A minibinder against a Parabacteroides fimbrillin family protein

The starting design was a 65-residue minibinder that laid two helices against a fimbrillin family protein from an uncultured Parabacteroides species. The structures here were all modeled, so every effect on binding is a prediction rather than a measurement.

Target sequence: MKRNITKLLLPLTLFSAIGCSDNIQSGDKDVETIQLYVAGSGLSAATKADIVPFGTTIFASTQSGVYTSLSATDEWMKDADVAANGSVSFKDNSKPSYPETGGWIYLIAVAPAVQTSAVNTGDGTVTYTLGDTPQDLLYAKEIRGSRWDGQRFSGNTVSADDKPLAYEHLLTQLQFKARKATAGGLDVTVTKITVQDVQTSVTLTLSDGTTAFSGQSPVSLALESNNTVSGSSTEAIDLGSILLPPLSTGTYTITVETSIGTFADVELDIPATNAETPAPLQPGVSHEITLNIYDTSLDISSVKVSEWTPVERGELVLK

Starting binder sequence: SEAARKAKQLENLAAELVELFQMQEKKLEKLRKDPGSTEADVKLSEKRYDMMKTNTLKTMAAVAA

Folding the sequences together gives this model.
Amino acid sequence: MKRNITKLLLPLTLFSAIGCSDNIQSGDKDVETIQLYVAGSGLSAATKADIVPFGTTIFASTQSGVYTSLSATDEWMKDADVAANGSVSFKDNSKPSYPETGGWIYLIAVAPAVQTSAVNTGDGTVTYTLGDTPQDLLYAKEIRGSRWDGQRFSGNTVSADDKPLAYEHLLTQLQFKARKATAGGLDVTVTKITVQDVQTSVTLTLSDGTTAFSGQSPVSLALESNNTVSGSSTEAIDLGSILLPPLSTGTYTITVETSIGTFADVELDIPATNAETPAPLQPGVSHEITLNIYDTSLDISSVKVSEWTPVERGELVLK
Amino acid sequence: SEAARKAKQLENLAAELVELFQMQEKKLEKLRKDPGSTEADVKLSEKRYDMMKTNTLKTMAAVAA
């Protein structure tokens, strides 16, 4: 193999001052410790700029795109907590460091946090089961850092670079509203919205954040308050949201249970958000859906794409 | 083979260290030209430049062995 690297350094080596110490005397013992800051759309509560805290699992590798070694010095899997100010705290008194070699370390992250049993090291994937009330799934695409000037992650206070863990939402959000189609008649209470035939089994590829969805289960939003539409008005009320897998083709069928009856087999026809590339249900966005309630029927109007509306996050139970 | 995998990892590390060293060279050059730079900032960057040079040369020597 040709060793052209030595030739690039020869002019500088010849002119270097030999008497300088190459030992770094650190007065900051955290210089070599990895410190992280978080970014991402839709991570804050609607009324606050601060992040809604959440648990995450961070994967590290010395090889870009390869996350198959989970417990070596510079190749690991570690749980962490994201605080309201975006700072990251590793659990179990863990304090991972940048590689002593001076090379790159590569990071990706997933949320909710996962256990080792959900990780398939043979193909670099994790699995989730969403259940009947899915929670937000997040993936932070690969970043790289090293101990050197301007190459550290954003959480480091010395020689940091603008390299946060930037989380993206893997699911889509359906945000439901309800109204009377015409004023008059009874008040209507919406008690449950069920989305049929949802692919609640998720395989997430660690190297690039791609997802595969499978399975067939209902997903629902049960409503106990703020769910009554006035019979005297056609003004829409906010009901709540459901998180579920995006769809590149087709649509979902929903069932709406109300005080005046159950409306089954309602098709959710969501227009594309971008004529050039969009799936009907895109990841990381909110699809605002208005349920128009008639005396004996229900249909959908005003299907609108908007920005993700933050929701409270919980720990997903993994099977 | 394990020896072949470790040899490839060492070659990859050497290439990464050259890349990082070249980035540090550019940053040090900019820092020296910037009238807003402090003497302490420049000296710290020079120390890191020297460490990176040492690590890079040691790794290249290990690849050659």

The binder sat mostly on loops. Its first helix ran across target residues Thr101 to Trp104 and reached the target's strand residues Tyr106 and Arg144, while its second met the target's Trp148 and Asp149. Each trial altered the reference, meaning the best design so far, initially this one.

Trial 1 swapped Glu16 to Ile and Glu19 to Tyr. Both glutamates had hydrogen-bonded to target Trp104; Glu16 also bonded to target Tyr106, and Glu19 formed a salt bridge with target Arg144. Per the model, the pair probably impaired recognition severely. No reliable pose emerged, plausibly because Ile's side chain cannot hydrogen-bond and Tyr lacks the charge to pair with arginine.

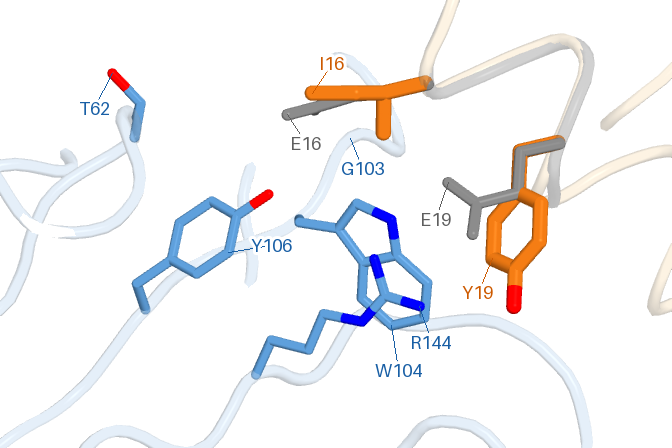
Glu16 to Ile and Glu19 to Tyr near target Trp104, Tyr106 and Arg144, with old side chains gray, new ones orange and target residues blue. Throughout, dashed lines are the polar contacts of just the one model drawn; the description keeps to bonds found in a majority of the models.

Trial 2 changed Glu25 to Ala and Ser45 to Ile, neither of which had touched the target consistently. Under these swaps, predicted binding was far worse. The model could not place the binder with confidence, a result the contacts did not explain.

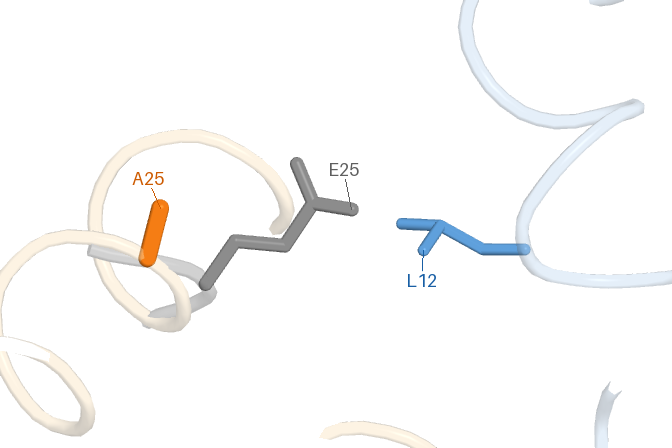
Glu25 to Ala, shown with target Leu12.

Trial 3 swapped Leu20 to Phe and Met52 to His. Leu20 had nestled among target Gly103, Trp104, Ser146, Trp148 and Gln151, and Met52 had rested on that same Trp148. Against the reference, this was predicted to be a much poorer binder. Its placement was uncertain; a rigid phenyl ring may have fitted Leu20's niche badly, or histidine may have been too polar beside the tryptophan.

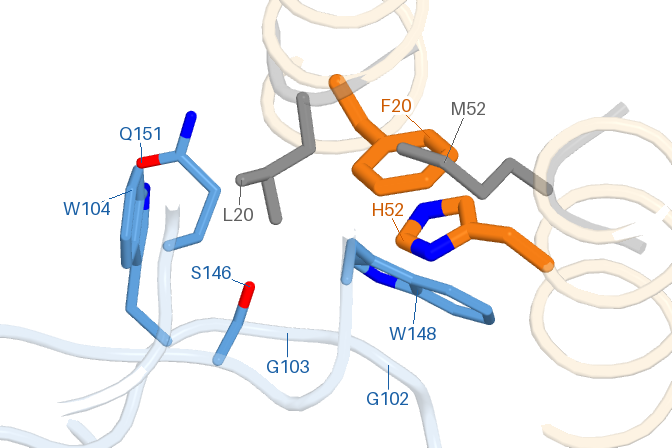
Leu20 to Phe and Met52 to His near target Trp104, Ser146 and Trp148.

Trial 4 changed Leu13 to Gln and Met52 to Gln, where the old residues had leaned on target Thr101 and Trp148, respectively. The variant was expected to show much weaker binding than the reference. It found no dependable pose, perhaps because burying amides costs them their bonds to water.

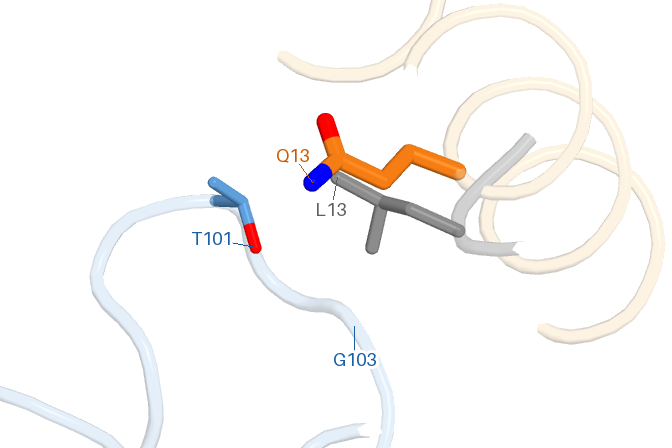
Leu13 to Gln beside target Thr101 and Gly103.

Trial 5 swapped Val18 to Ala and Gln24 to Phe. Val18 had no regular target partner, and Gln24 only grazed target Asp149. Our model suggested that the swaps greatly hindered recognition. No trustworthy pose resulted, and such sparse contacts offered little explanation.

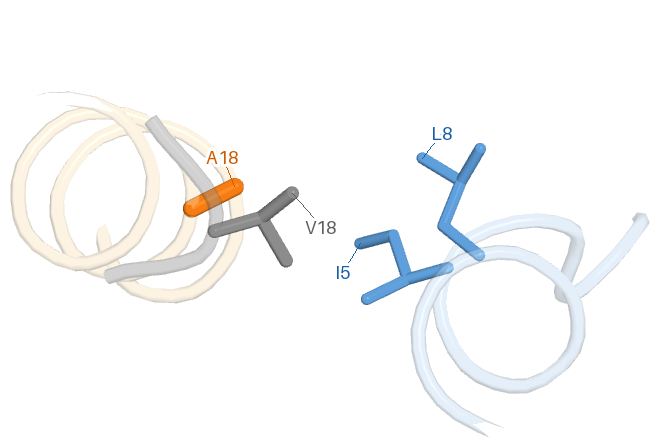
Val18 to Ala, shown with target Ile5 and Leu8.

Trial 6 changed Glu16 to Gln and Met60 to Ile. Glu16 had lain against target Trp104, bonding to its backbone and to target Tyr106, while Met60 touched target Ile5. After these swaps, the binder was predicted to hold on more tightly, and it became the reference. In a shifted pose, Gln16 kept the Trp104 contacts but traded Tyr106 for the backbone of target Thr62, and Ile60 met target Leu9. The binder's Asn12 also bonded to Thr62, and its Phe21 and Gln24 replaced its Met51 against target Trp148. Unlike glutamate, glutamine can donate hydrogen bonds, which may have suited the exposed loop backbone.

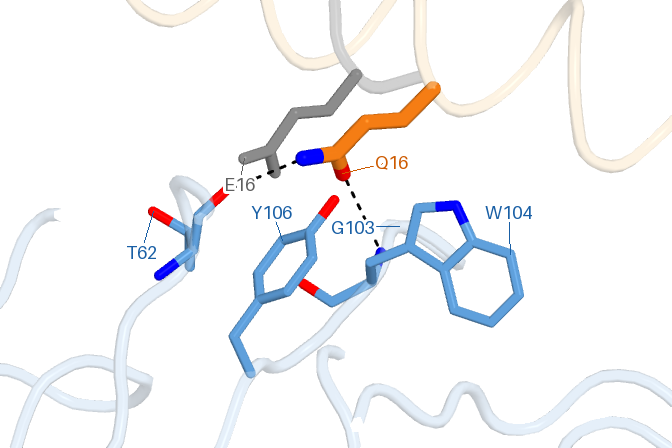
Glu16 to Gln among target Thr62, Trp104 and Tyr106.

Trial 7 swapped Gln16 to Glu and Leu57 to Met. Gln16 had linked the backbones of target Thr62 and Trp104; Leu57 had no lasting contact. Per the model, the pair probably impaired recognition. Glu16 regained target Tyr106 and Met57 reached target Phe15, but the bonds to Thr62 vanished, as did packing by the binder's Phe21 and Gln24 on target Trp148. Those losses presumably outweighed the gains.

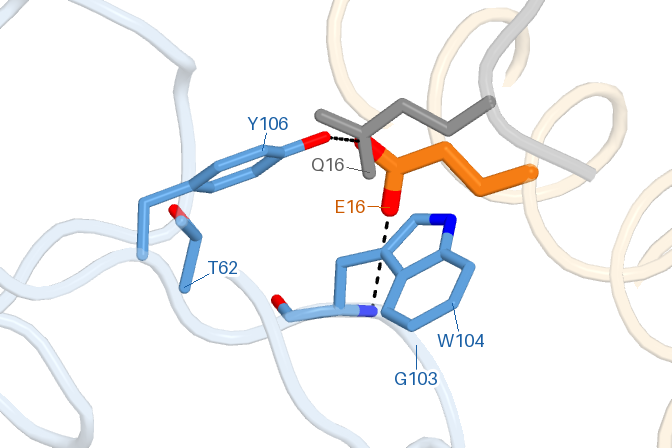
Gln16 to Glu among target Thr62, Trp104 and Tyr106.

Trial 8 changed Leu20 to Met and Met23 to Gly, both positions that had pressed against target Trp104. Under these swaps, computed binding was far worse. The pose was unresolved. Glycine removes side-chain packing and tends to destabilize helices, while methionine lacks leucine's branched shape, so either could have been responsible.

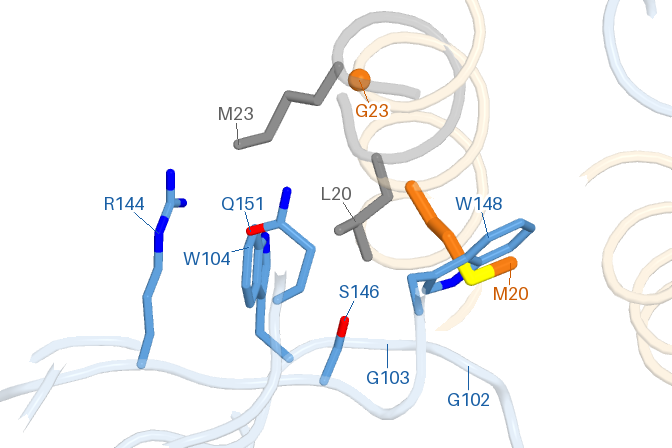
Leu20 to Met and Met23 to Gly around target Trp104 and Trp148.

Trial 9 swapped Asn12 to Ser and Gln16 to Asn. Both had hydrogen-bonded to the backbone of target Thr62, and Gln16 also to that of target Trp104. Against the reference, the pair was predicted to leave a far poorer binder. No convincing pose appeared. Both replacements were polar but shorter, so they may have been unable to reach their partners.

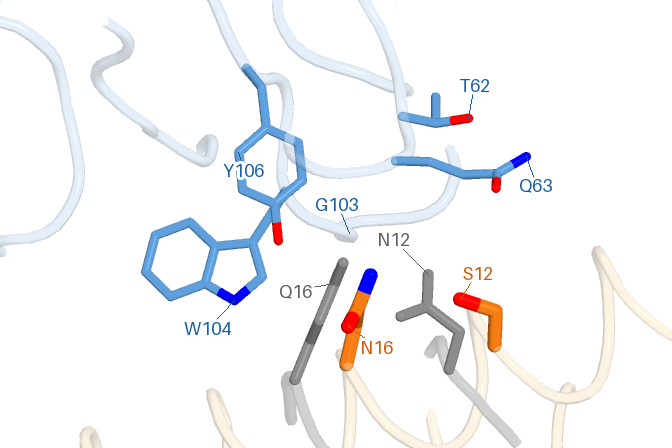
Asn12 to Ser and Gln16 to Asn near target Thr62, Gln63 and Trp104.

Trial 10 changed Glu11 to Ala, at a position without steady contact, and Gln16 to Glu, at the link between target Thr62 and Trp104. This variant was expected to bind more weakly than the reference. Ala11 stayed clear of the target, while Glu16 again exchanged Thr62 for target Tyr106. Seeing the same decline with a different companion swap strengthened the case for glutamine here.

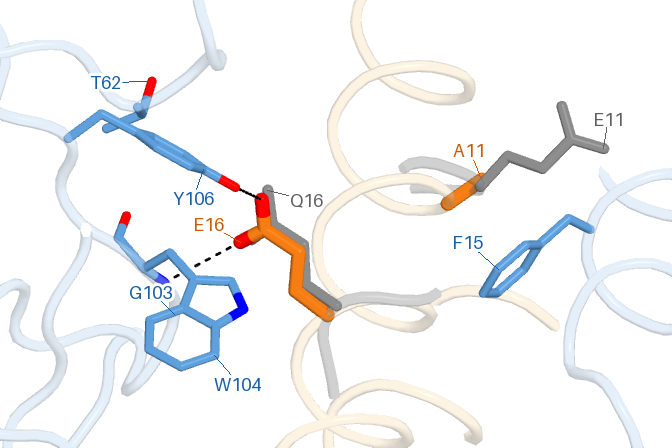
Gln16 to Glu and Glu11 to Ala, shown with target Phe15, Thr62, Trp104 and Tyr106.

Trial 11 swapped Lys47 to Arg and Met51 to Arg. Lys47 had no stable partner, and Met51 only brushed target Ile24 and Gln25. Our model suggested that recognition was essentially unaffected, and the reference stayed. The pose moved, but neither arginine engaged the target steadily, so probably little was gained or lost.

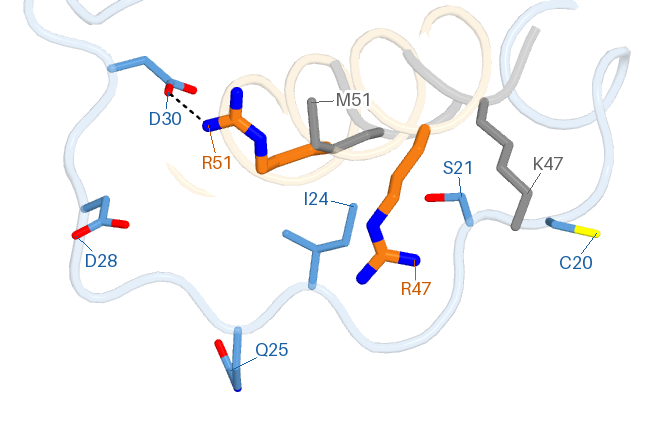
Lys47 to Arg and Met51 to Arg near target Ile24, Gln25 and Asp28.

Trial 12 changed Leu13 to Ile and Leu57 to Val. Leu13 had rested on target Thr101, while Leu57 lacked a consistent contact. After these swaps, the binder was predicted to hold on far more loosely. Ile13 kept Thr101, and Val57 met target Ala17 and Ile18. However, the binder's Phe21 left target Trp148 for target Pro11 and Leu14, and its Gln24 lost target Trp148 and Asp149. Contacts near the target's N-terminus were apparently a poor substitute for that loop.

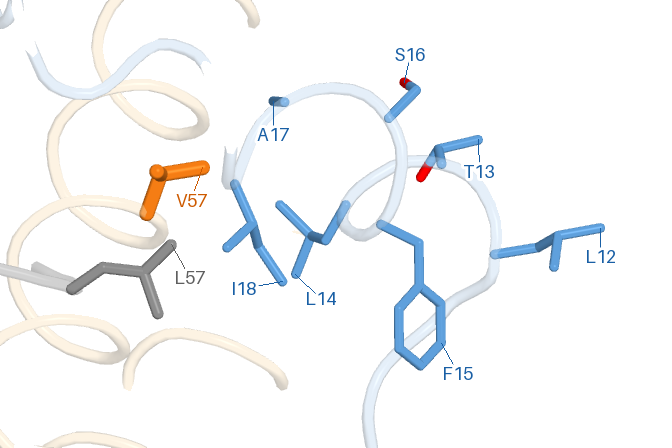
Leu57 to Val beside target residues Leu12 through Ile18.

Trial 13 swapped Met23 to Ile and Arg48 to Ile. Met23 had lain against target Trp104, and Arg48 by now only skimmed target Asp149. Per the model, the pair probably enhanced recognition, and both swaps entered the reference. Ile23 touched target Trp104 and Gln151 lightly, and Ile48 settled against Asp149. As the pose shifted, the binder's Asn55 bonded to target Thr101's backbone and took over from its Phe21 and Gln24 against target Trp148. This reseating may explain the gain, though neither swap could be credited alone.

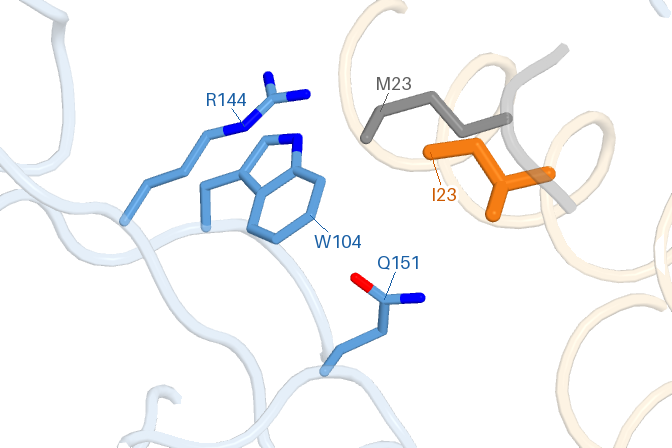
Met23 to Ile near target Trp104, Arg144 and Gln151.

Trial 14 changed Val42 to Ile and Ser45 to Asn, both without steady target contacts. Under these swaps, predicted binding was better, so they too were carried forward. The pose shifted, but neither new residue engaged the target, leaving the improvement unexplained by contacts.

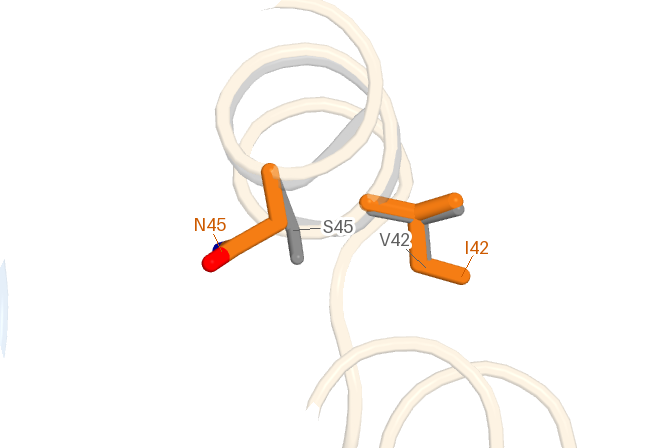
Val42 to Ile and Ser45 to Asn, with no target residue close enough to draw.

Trial 15 swapped Leu17 to Asn and Met51 to Leu. Leu17 had covered target Gly102, and Met51 had grazed target Trp148. Against the reference, this was predicted to be a poorer binder. Asn17 bonded to the backbones of target Thr101 and Gly103, and Leu51 packed against Trp148. The new hydrogen bonds may not have repaid the cost of burying a polar group in leucine's place.

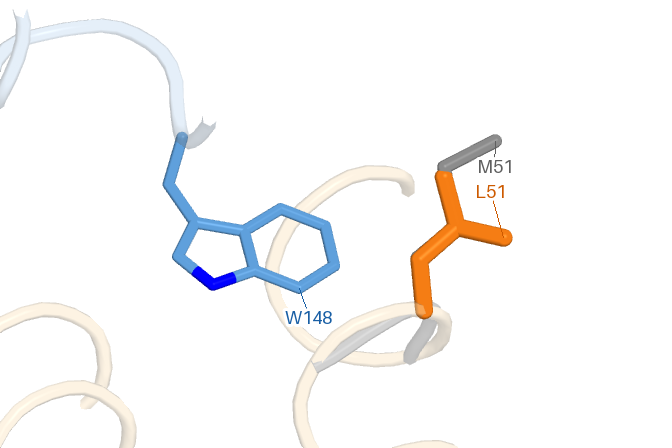
Met51 to Leu beside target Trp148.

Trial 16 changed Leu20 to Met and Lys47 to Met. Leu20 had filled its niche between target Trp104 and Trp148, while Lys47 had no regular partner. The variant was expected to bind much more weakly than the reference. Met20 gained target Gly102 but lost target Trp148 and Gln151, and Met47 only brushed target Ile24. The binder's Asn12 and Ile23 also let go of target Thr62 and Trp104, respectively. Leucine's branched shape probably spanned the niche better.

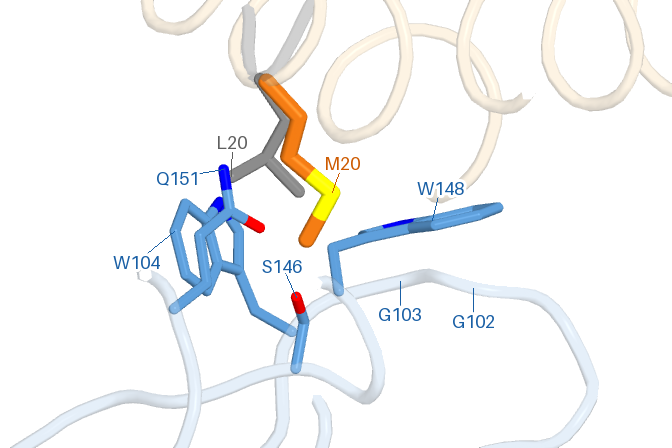
Leu20 to Met among target Gly102, Trp104, Trp148 and Gln151.

Trial 17 swapped Ile23 to Val and Leu44 to Phe. In the reference, Ile23 now packed against target Trp104, and Leu44 had no lasting contact. Our model suggested that the pair hindered recognition. Phe44 reached target Asp149 and the binder's Ile60 met target Ile5, but Val23 merely grazed target Gln151. Valine was probably too short to cover Trp104.

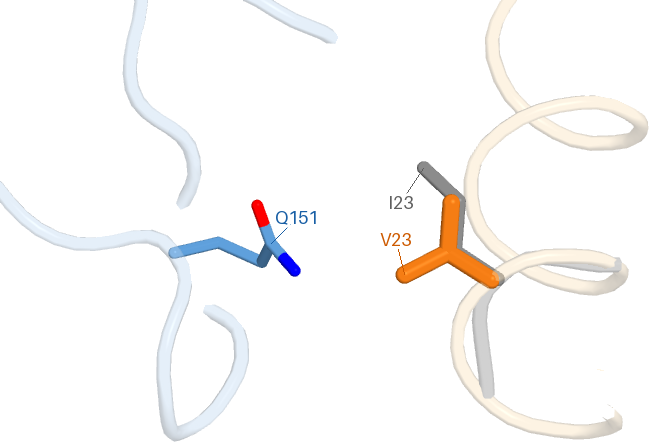
Ile23 to Val near target Gln151.

The best design overall came from trial 14, with a confidently modeled interface and far better predicted binding than the start. It carried Glu16 to Gln, Met23 to Ile, Val42 to Ile, Ser45 to Asn, Arg48 to Ile and Met60 to Ile.

Final binder sequence: SEAARKAKQLENLAAQLVELFQIQEKKLEKLRKDPGSTEADIKLNEKIYDMMKTNTLKTIAAVAA

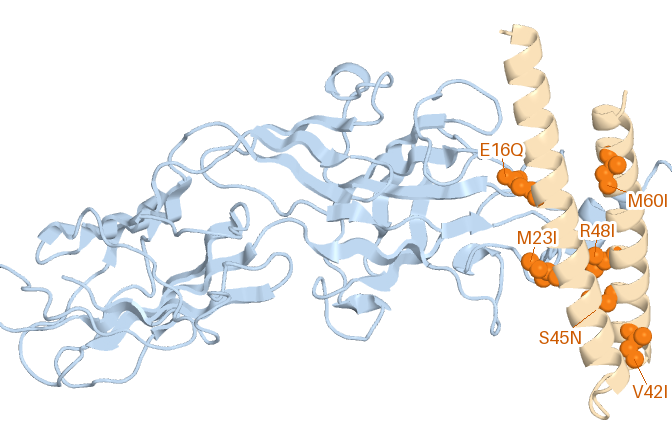
The whole final complex, with the target pale blue, the binder pale orange and side chains that differ from the start as orange spheres.

For this target, the predictions favor nonpolar cover for its Trp104, its Trp148 and its glycine-containing loop. On the binder, that means leucine at 20, leucines at 13 and 17, a side chain as large as isoleucine at 23, and methionine at 52, with Ile48 against target Asp149. They also favor polar groups that reach the target's backbone: Asn12 and Gln16 for Thr62, Gln16 again for Trp104, and Asn55 for Thr101. The binder's Glu19 and Lys27 complete the interface through salt bridges to target Arg144 and Asp149.

The predictions argue against reshaping the binder's Leu20, putting glutamate at 16, shortening 12, 16 or 23, making 13, 17 or 52 polar, and trading loop contacts for ones near the target's N-terminus. Because swaps always came in pairs, each of these preferences remains an inference.